Side-chain replacements in a nanobody against a bacterial response regulatory domain-containing protein

Target sequence: MKRIIILNEDLETQMRMYLALSTRYKVEIAEDEAMLMRMIRRKKPRLIFLDGEYSGYAREGKSITKTVRKIKKKYNELHVIAVLNSHANKETNSDHVLYHPVNEKDVRDAVQSLLELSPLTF

Starting nanobody, numbered sequentially like the target: QVQLVESGGGLVQPGGSLRLSCVDSRSISSFYFKNWYRQAPGKERELVAALSWDDLALYADSVKGRFTISRDNAKNTVYLQMRDLKPEDTAVYYCNLFSMGSSGSDPWGQGTQVTVSS

Structure prediction before any mutation:
Amino acid sequence: MKRIIILNEDLETQMRMYLALSTRYKVEIAEDEAMLMRMIRRKKPRLIFLDGEYSGYAREGKSITKTVRKIKKKYNELHVIAVLNSHANKETNSDHVLYHPVNEKDVRDAVQSLLELSPLTF
Amino acid sequence: QVQLVESGGGLVQPGGSLRLSCVDSRSISSFYFKNWYRQAPGKERELVAALSWDDLALYADSVKGRFTISRDNAKNTVYLQMRDLKPEDTAVYYCNLFSMGSSGSDPWGQGTQVTVSS
Repeated sequence: MKRIIILNEDLETQMRMYLALSTRYKVEIAEDEAMLMRMIRRKKPRLIFLDGEYSGYAREGKSITKTVRKIKKKYNELHVIAVLNSHANKETNSDHVLYHPVNEKDVRDAVQSLLELSPLTF
Repeated sequence: QVQLVESGGGLVQPGGSLRLSCVDSRSISSFYFKNWYRQAPGKERELVAALSWDDLALYADSVKGRFTISRDNAKNTVYLQMRDLKPEDTAVYYCNLFSMGSSGSDPWGQGTQVTVSS
């Protein structure tokens, strides 16, 4: 089964995303960026979720956009879904964007579009 | 090798009740999520209910108010209490336990059949 890692600090969001995906994918949860980066290196996931509200982005000079850019530079085949609080026009360079509160159907559909379906549009 | 055993299924009339059990030899208190799924013939497996390590419970909209997930750590058992059963609840029900430290696959159990018919 393809491996997915979720970086998210909120228990209910973790649970909803796990339950949406666990029937088809091997789902892991990273509680911080250091754990996430070790898991990417060791476990070679096909897709990750990054939460825009991750507390580690509070530091000056850090952002989800820079994090996505760094990850895609090193792991260019790794799919990234960003989960954001609002439709405010933040470009993340992620492969897909979801918005809080997440629901199981949207989570499942986003992952399936990146991992299971051939592109239907260009 | 871990083995989950689901039980408590059966044939009931609409409006009836059943309590499903999931027993594991491991201590269930150590699992991050404790889950019930179901699969009807020709359909994909779907979430029914889930219970976190912190006893946060989530339910599918179709079962809210009718189903209750619970645990008994002393018996290493997770329960699904089903009330007001409907024909659309007919499925094989599966228990699944999630641990954050698991590196192997968590195999599905054999499940327990629930059939609701008049």

All structures and changes in binding described here come from computation, and none has been measured.

The starting nanobody is the first reference. How does it respond to S52T in CDR2 with S102R in CDR3?

Prediction: Computed binding goes down. T52 touches target L11 and M15 as serine did, while R102 only grazes target E28. Target L11 trades contact with binder L56 for W53, so the added methyl may disturb the loop, though either replacement could be responsible. Neither is kept.

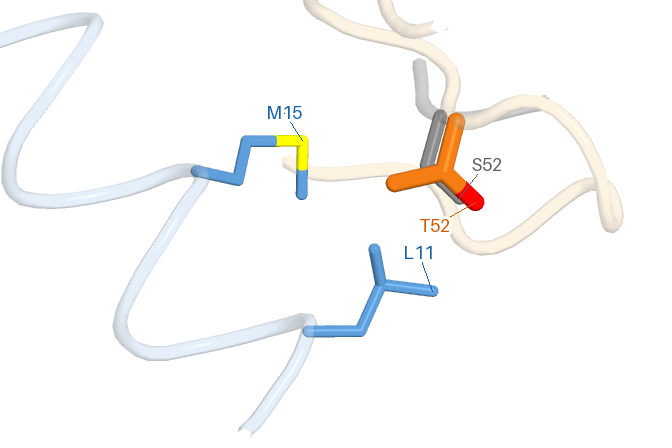
S52T beside target L11 and M15, with the old side chain gray, the new one orange and target residues blue. In every panel, a dashed line is a polar contact in that particular model; a bond that most other predictions lack is treated as absent in the text.

What do F98D and G101T do together in CDR3?

Prediction: Predicted affinity rises, and this design becomes the reference. F98 lay against target Y18 and I29, whereas D98 hydrogen-bonds to Y18 and forms a salt bridge with target K26. T101 brushes target K43, where glycine had no lasting contact. Binder L47 gains a backbone hydrogen bond to target T23, although CDR1 loses some packing. A carboxylate plausibly suits the neighboring hydroxyl and amine, but the credit belongs to the pair.

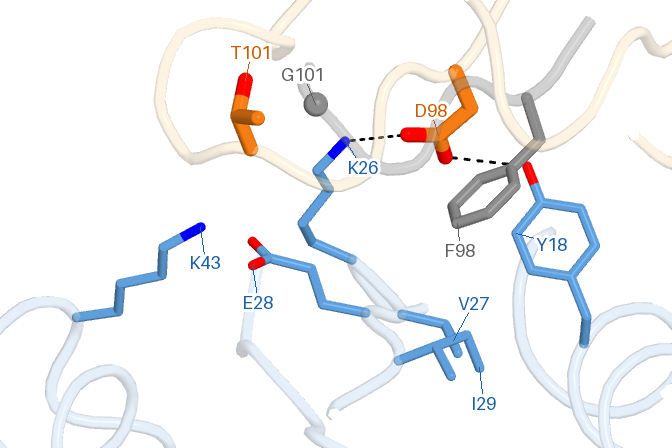
F98D and G101T with target Y18, K26, I29 and K43.

How does S105T in CDR3 compare?

Prediction: Computed binding is essentially unchanged. Serine only skims target K26 and threonine makes no persistent contact, so little seems to be at stake here. S105 stays.

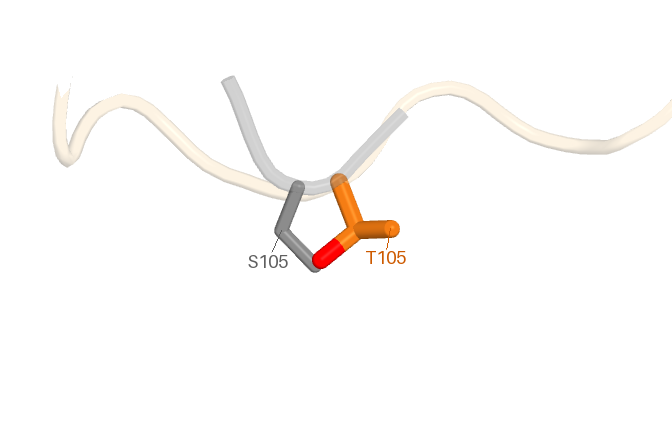
S105T, with no target residue near enough to draw.

What follows from L58M in CDR2?

Prediction: The design is a better predicted binder and becomes the reference. Methionine keeps leucine's contacts with target M15 and R16 and also reaches E12. Its longer, flexible chain probably fits along this helix, where even charged residues offer nonpolar stems.

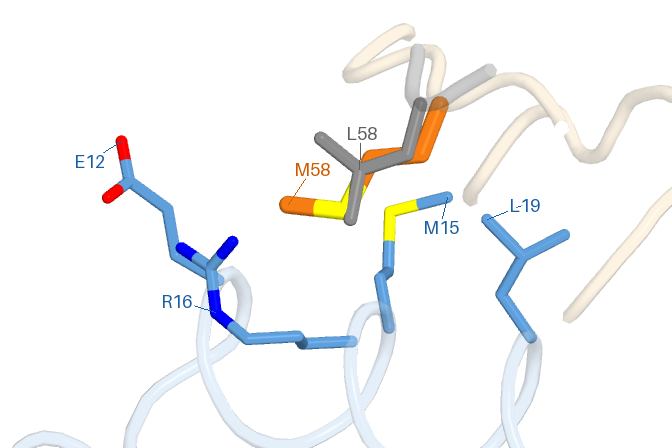
L58M with target E12, M15, R16 and L19.

What about Y59I, next along CDR2?

Prediction: Predicted affinity falls, so Y59 stays. Both side chains make only marginal contact with target L19, which leaves the loss unexplained.

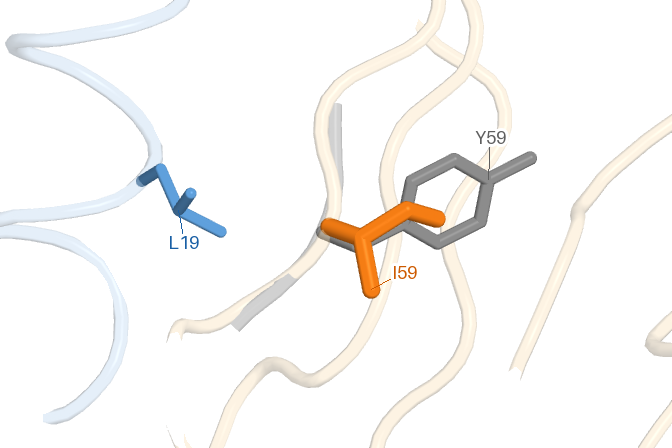
Y59I near target L19.

How does Y32N in CDR1 fare?

Prediction: Computed binding drops sharply. Tyrosine rests against target Q14 and hydrogen-bonds to it, while asparagine holds no stable contact. The small amide apparently cannot replace the ring's reach and surface. Y32 is retained.

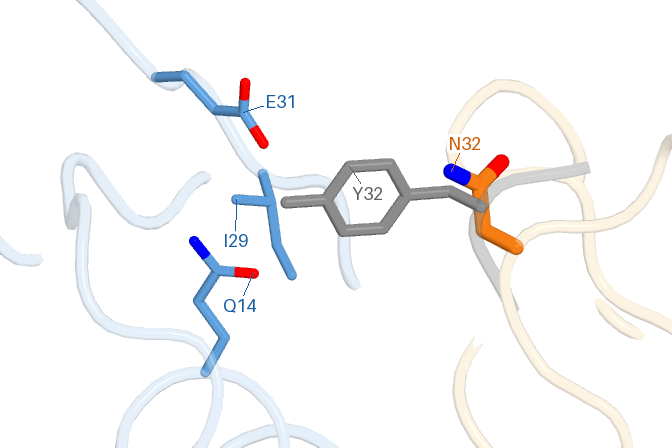
Y32N with target Q14, I29 and E31.

What happens when L56T in CDR2 accompanies M100P in CDR3?

Prediction: The pair is computed to be unfavorable and is dropped. L56 covers target L11, E12 and M15, but the smaller, more polar threonine reaches only M15, and binder M58 loses target E12. P100 keeps methionine's packing on target E28 and I29 and adds a backbone hydrogen bond with I29. The lost helix coverage may outweigh that bond, though the effects are not separated.

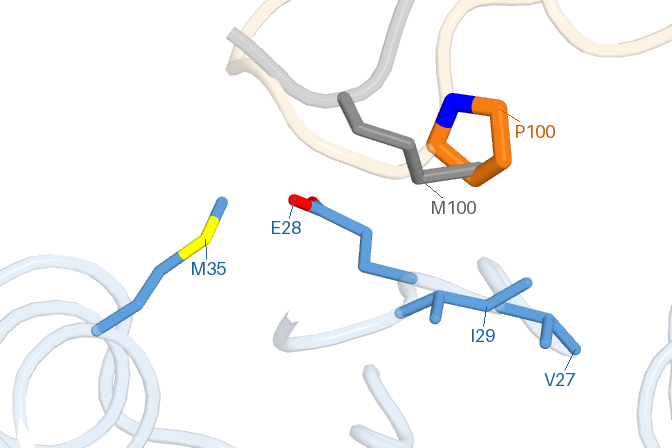
M100P with target V27, E28, I29 and M35.

How do S52K and L56F act together in CDR2?

Prediction: This is a much poorer predicted binder, and the reference stands. Both positions keep contact with target M15, but K52 gives up target L11 and F56 gives up target E12. Lysine hydrogen-bonds to target Q14 while binder Y32 loses that bond. Target R16 gains a salt bridge with binder D61 but also sits near the like-charged binder K64. The added bulk may shift the loop along the helix.

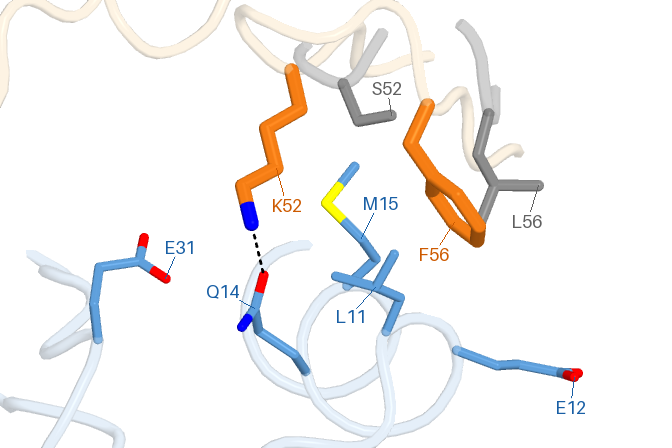
S52K and L56F with target L11, E12, Q14 and M15.

What is the effect of F33I in CDR1 with M58F in CDR2?

Prediction: Predicted affinity falls steeply, and both are discarded. I33 still meets target M15 and Y18, and F58 still meets target E12, M15 and R16. Elsewhere, binder Y32 loses its hydrogen bond to target Q14, binder L56 leaves target M15, and binder K64 approaches target R16. The new shapes may keep their own partners at their neighbors' expense.

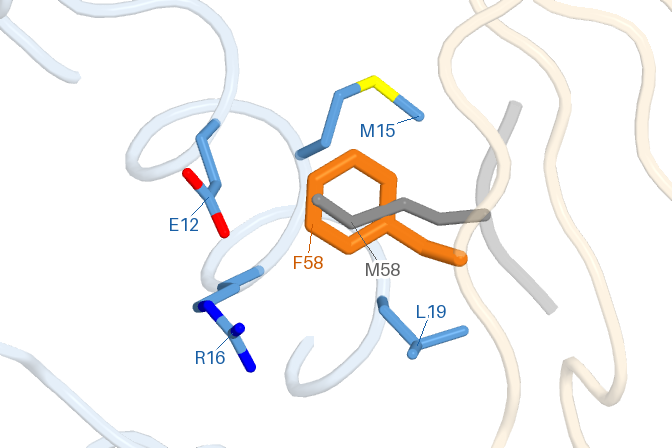
M58F with target E12, M15, R16 and L19.

What comes of A57M in CDR2 plus S102Q in CDR3?

Prediction: Computed binding goes down, so neither is kept. Position 57 hardly reaches target M15 with either side chain. Q102 turns serine's glancing contact with target K43 into a backbone hydrogen bond. These contacts do not account for the decline.

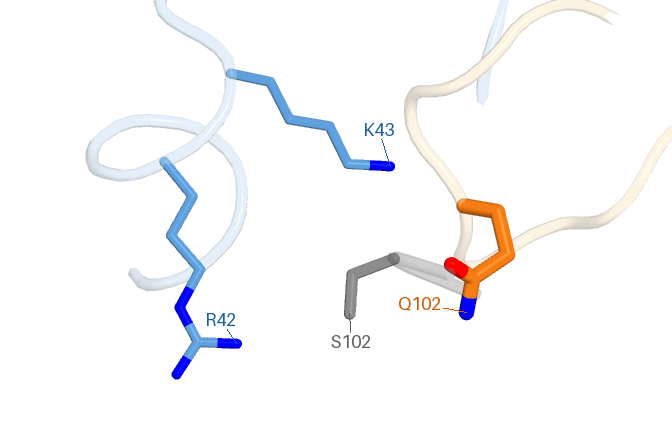
S102Q with target R42 and K43.

How does the reference respond to Y32L in CDR1?

Prediction: The replacement is computed to be strongly unfavorable, and Y32 stays. Tyrosine engages target Q14, but the leucine design cannot be placed reliably on the target, so its contacts are unknown. Hydrophobic character alone appears insufficient here.

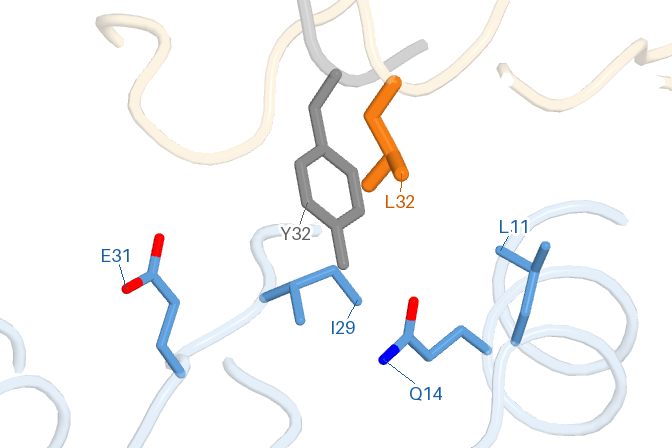
Y32L with target L11, Q14, I29 and E31.

What do F33N in CDR1 and D54M in CDR2 do together?

Prediction: Predicted affinity falls a long way, and the reference is unchanged. The modelled complex is too uncertain to read new contacts from. F33 packs against target M15 and Y18, whereas D54 only skirts target L11. Losing the ring is therefore the likelier cause, though it is not tested alone.

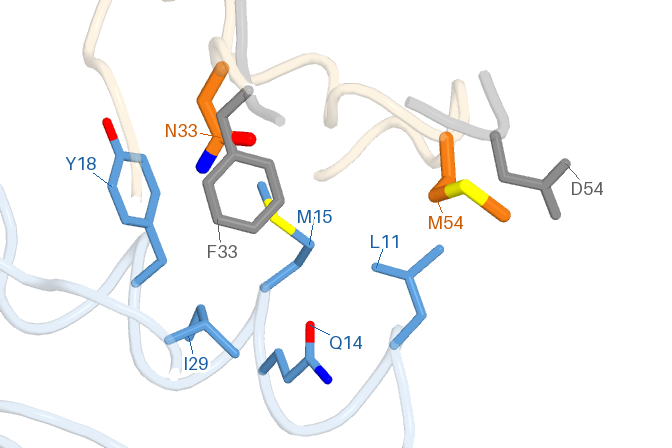
F33N and D54M with target L11, Q14, M15, Y18 and I29.

How do L51F and S52A in CDR2 compare with the reference?

Prediction: They give a far poorer predicted binder and are set aside. Position 51 remains at the fringe of target M15, and A52 touches target L11 and M15 as serine does. The contacts offer no explanation, though the new ring or missing hydroxyl might alter the loop's shape.

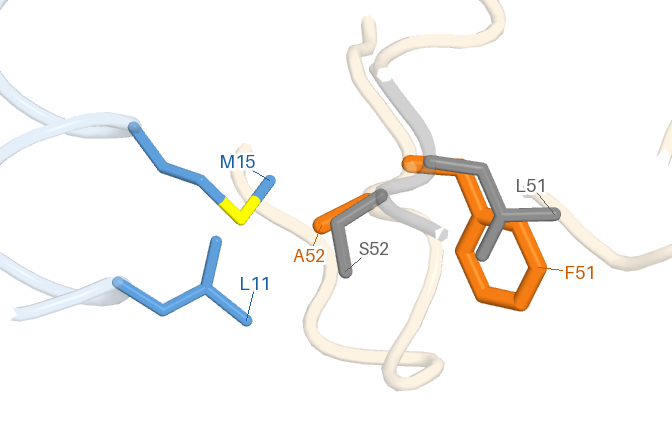
L51F and S52A with target L11 and M15.

What does M100V do in CDR3?

Prediction: Computed binding goes up, making this design the reference. Valine gives up methionine's contact with target E28 but keeps target I29 and forms a backbone-to-backbone hydrogen bond with it. Binder T101 now packs against target M35. Valine favors extended backbones, which may help the loop lie along the target strand. Proline made the same bond in a poorer predicted binder, but that design also carried L56T.

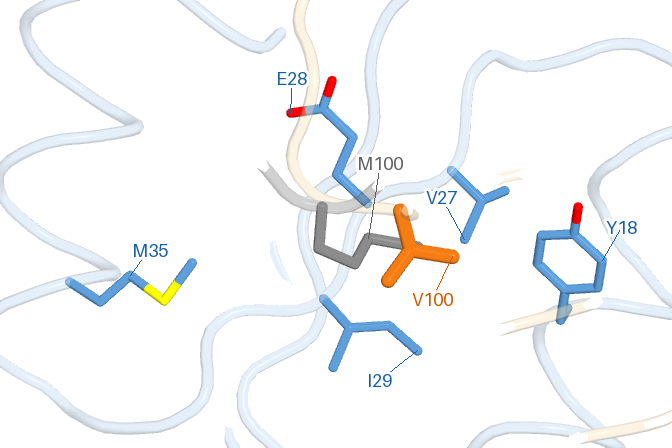
M100V with target Y18, V27, E28, I29 and M35.

How does D98P in CDR3 fare?

Prediction: Predicted affinity drops markedly, so D98 stays. Proline loses the hydrogen bond to target Y18 and the salt bridge with target K26, retaining only slight contact with Y18. The backbone bonds from binder V100 to target I29 and binder L47 to target T23 also disappear, although binder Y37 gains target S22 and T23. Proline probably both removes a polar anchor and distorts the loop.

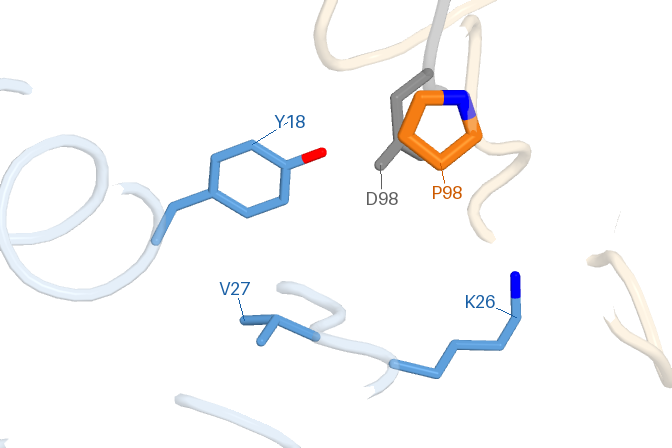
D98P with target Y18, K26 and V27.

What follows from S102G in CDR3?

Prediction: Computed binding holds about level, and S102 stays. Serine lightly touches target R3, K26, E28 and K43, and glycine just the last two. This side chain seems to contribute little.

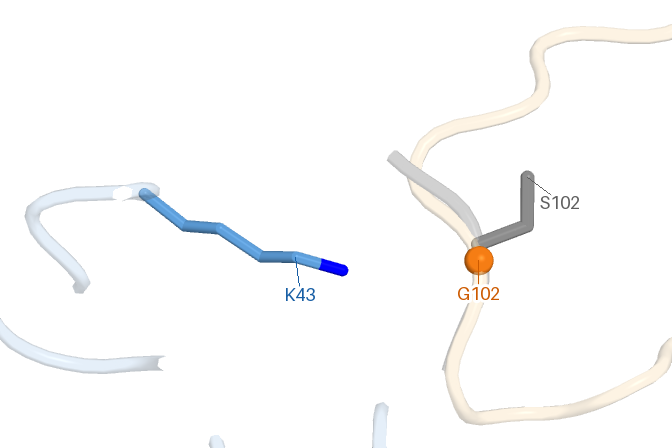
S102G near target K43.

What is the effect of Y32F in CDR1?

Prediction: Predicted affinity is about the same, and the reference keeps Y32. Phenylalanine loses target Q14, including the hydrogen bond, but keeps target I29 and picks up target L11. Set beside asparagine and leucine, this suggests that the aromatic ring matters more than the hydroxyl. The salt bridge between binder D98 and target K26 also lapses, so it may be dispensable.

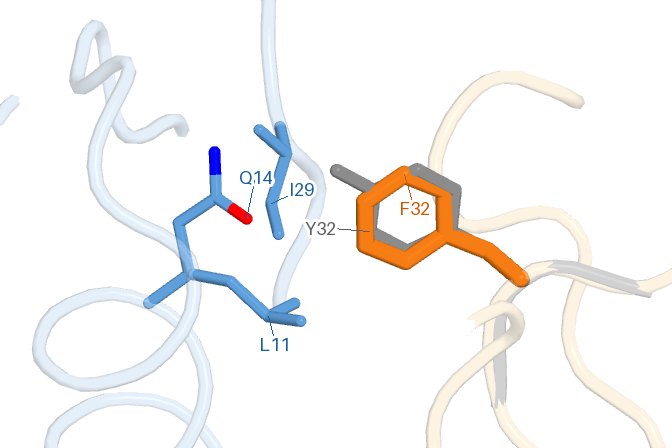
Y32F with target L11, Q14 and I29.

The best design overall carries L58M, F98D, M100V and G101T. It is a far better predicted binder than the start, and its interface is modelled with confidence.

Final sequence: QVQLVESGGGLVQPGGSLRLSCVDSRSISSFYFKNWYRQAPGKERELVAALSWDDLAMYADSVKGRFTISRDNAKNTVYLQMRDLKPEDTAVYYCNLDSVTSSGSDPWGQGTQVTVSS

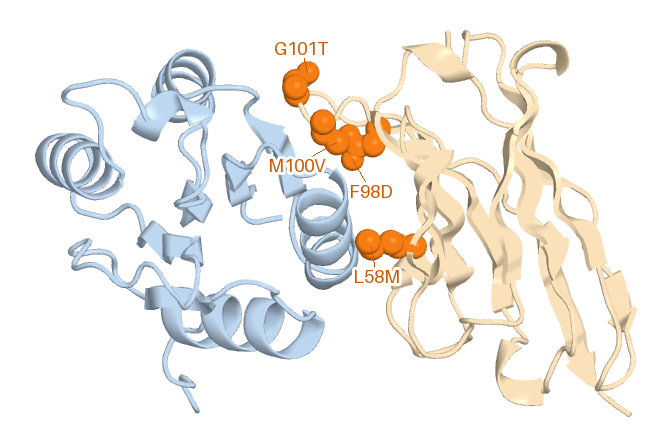
The final complex, with the target pale blue, the binder pale orange and side chains that differ from the start as orange spheres.

Along the target helix from L11 to L19, the predictions favor an aromatic ring at binder position 32 and flexible methionine at 58. They also support keeping F33, the small S52 and the nonpolar L56, although those positions change only in paired replacements. In the framework, binder L47 covers target Y18 and L19, and binder E44 pairs with target R24. Neither is varied.

In CDR3, the predictions favor aspartate at 98 facing target Y18 and K26, introduced together with T101, which lies by target M35 and K43. They prefer compact valine at 100, with its backbone paired to target I29. Binder positions 102 and 105 tolerate the small substitutions tried alone.

The predictions argue against nonaromatic residues at 32, proline at 98, isoleucine at 59, and added bulk at 52 and 56 together. An extra hydrogen bond is no guarantee of higher predicted affinity, especially when packing on the target helix is lost.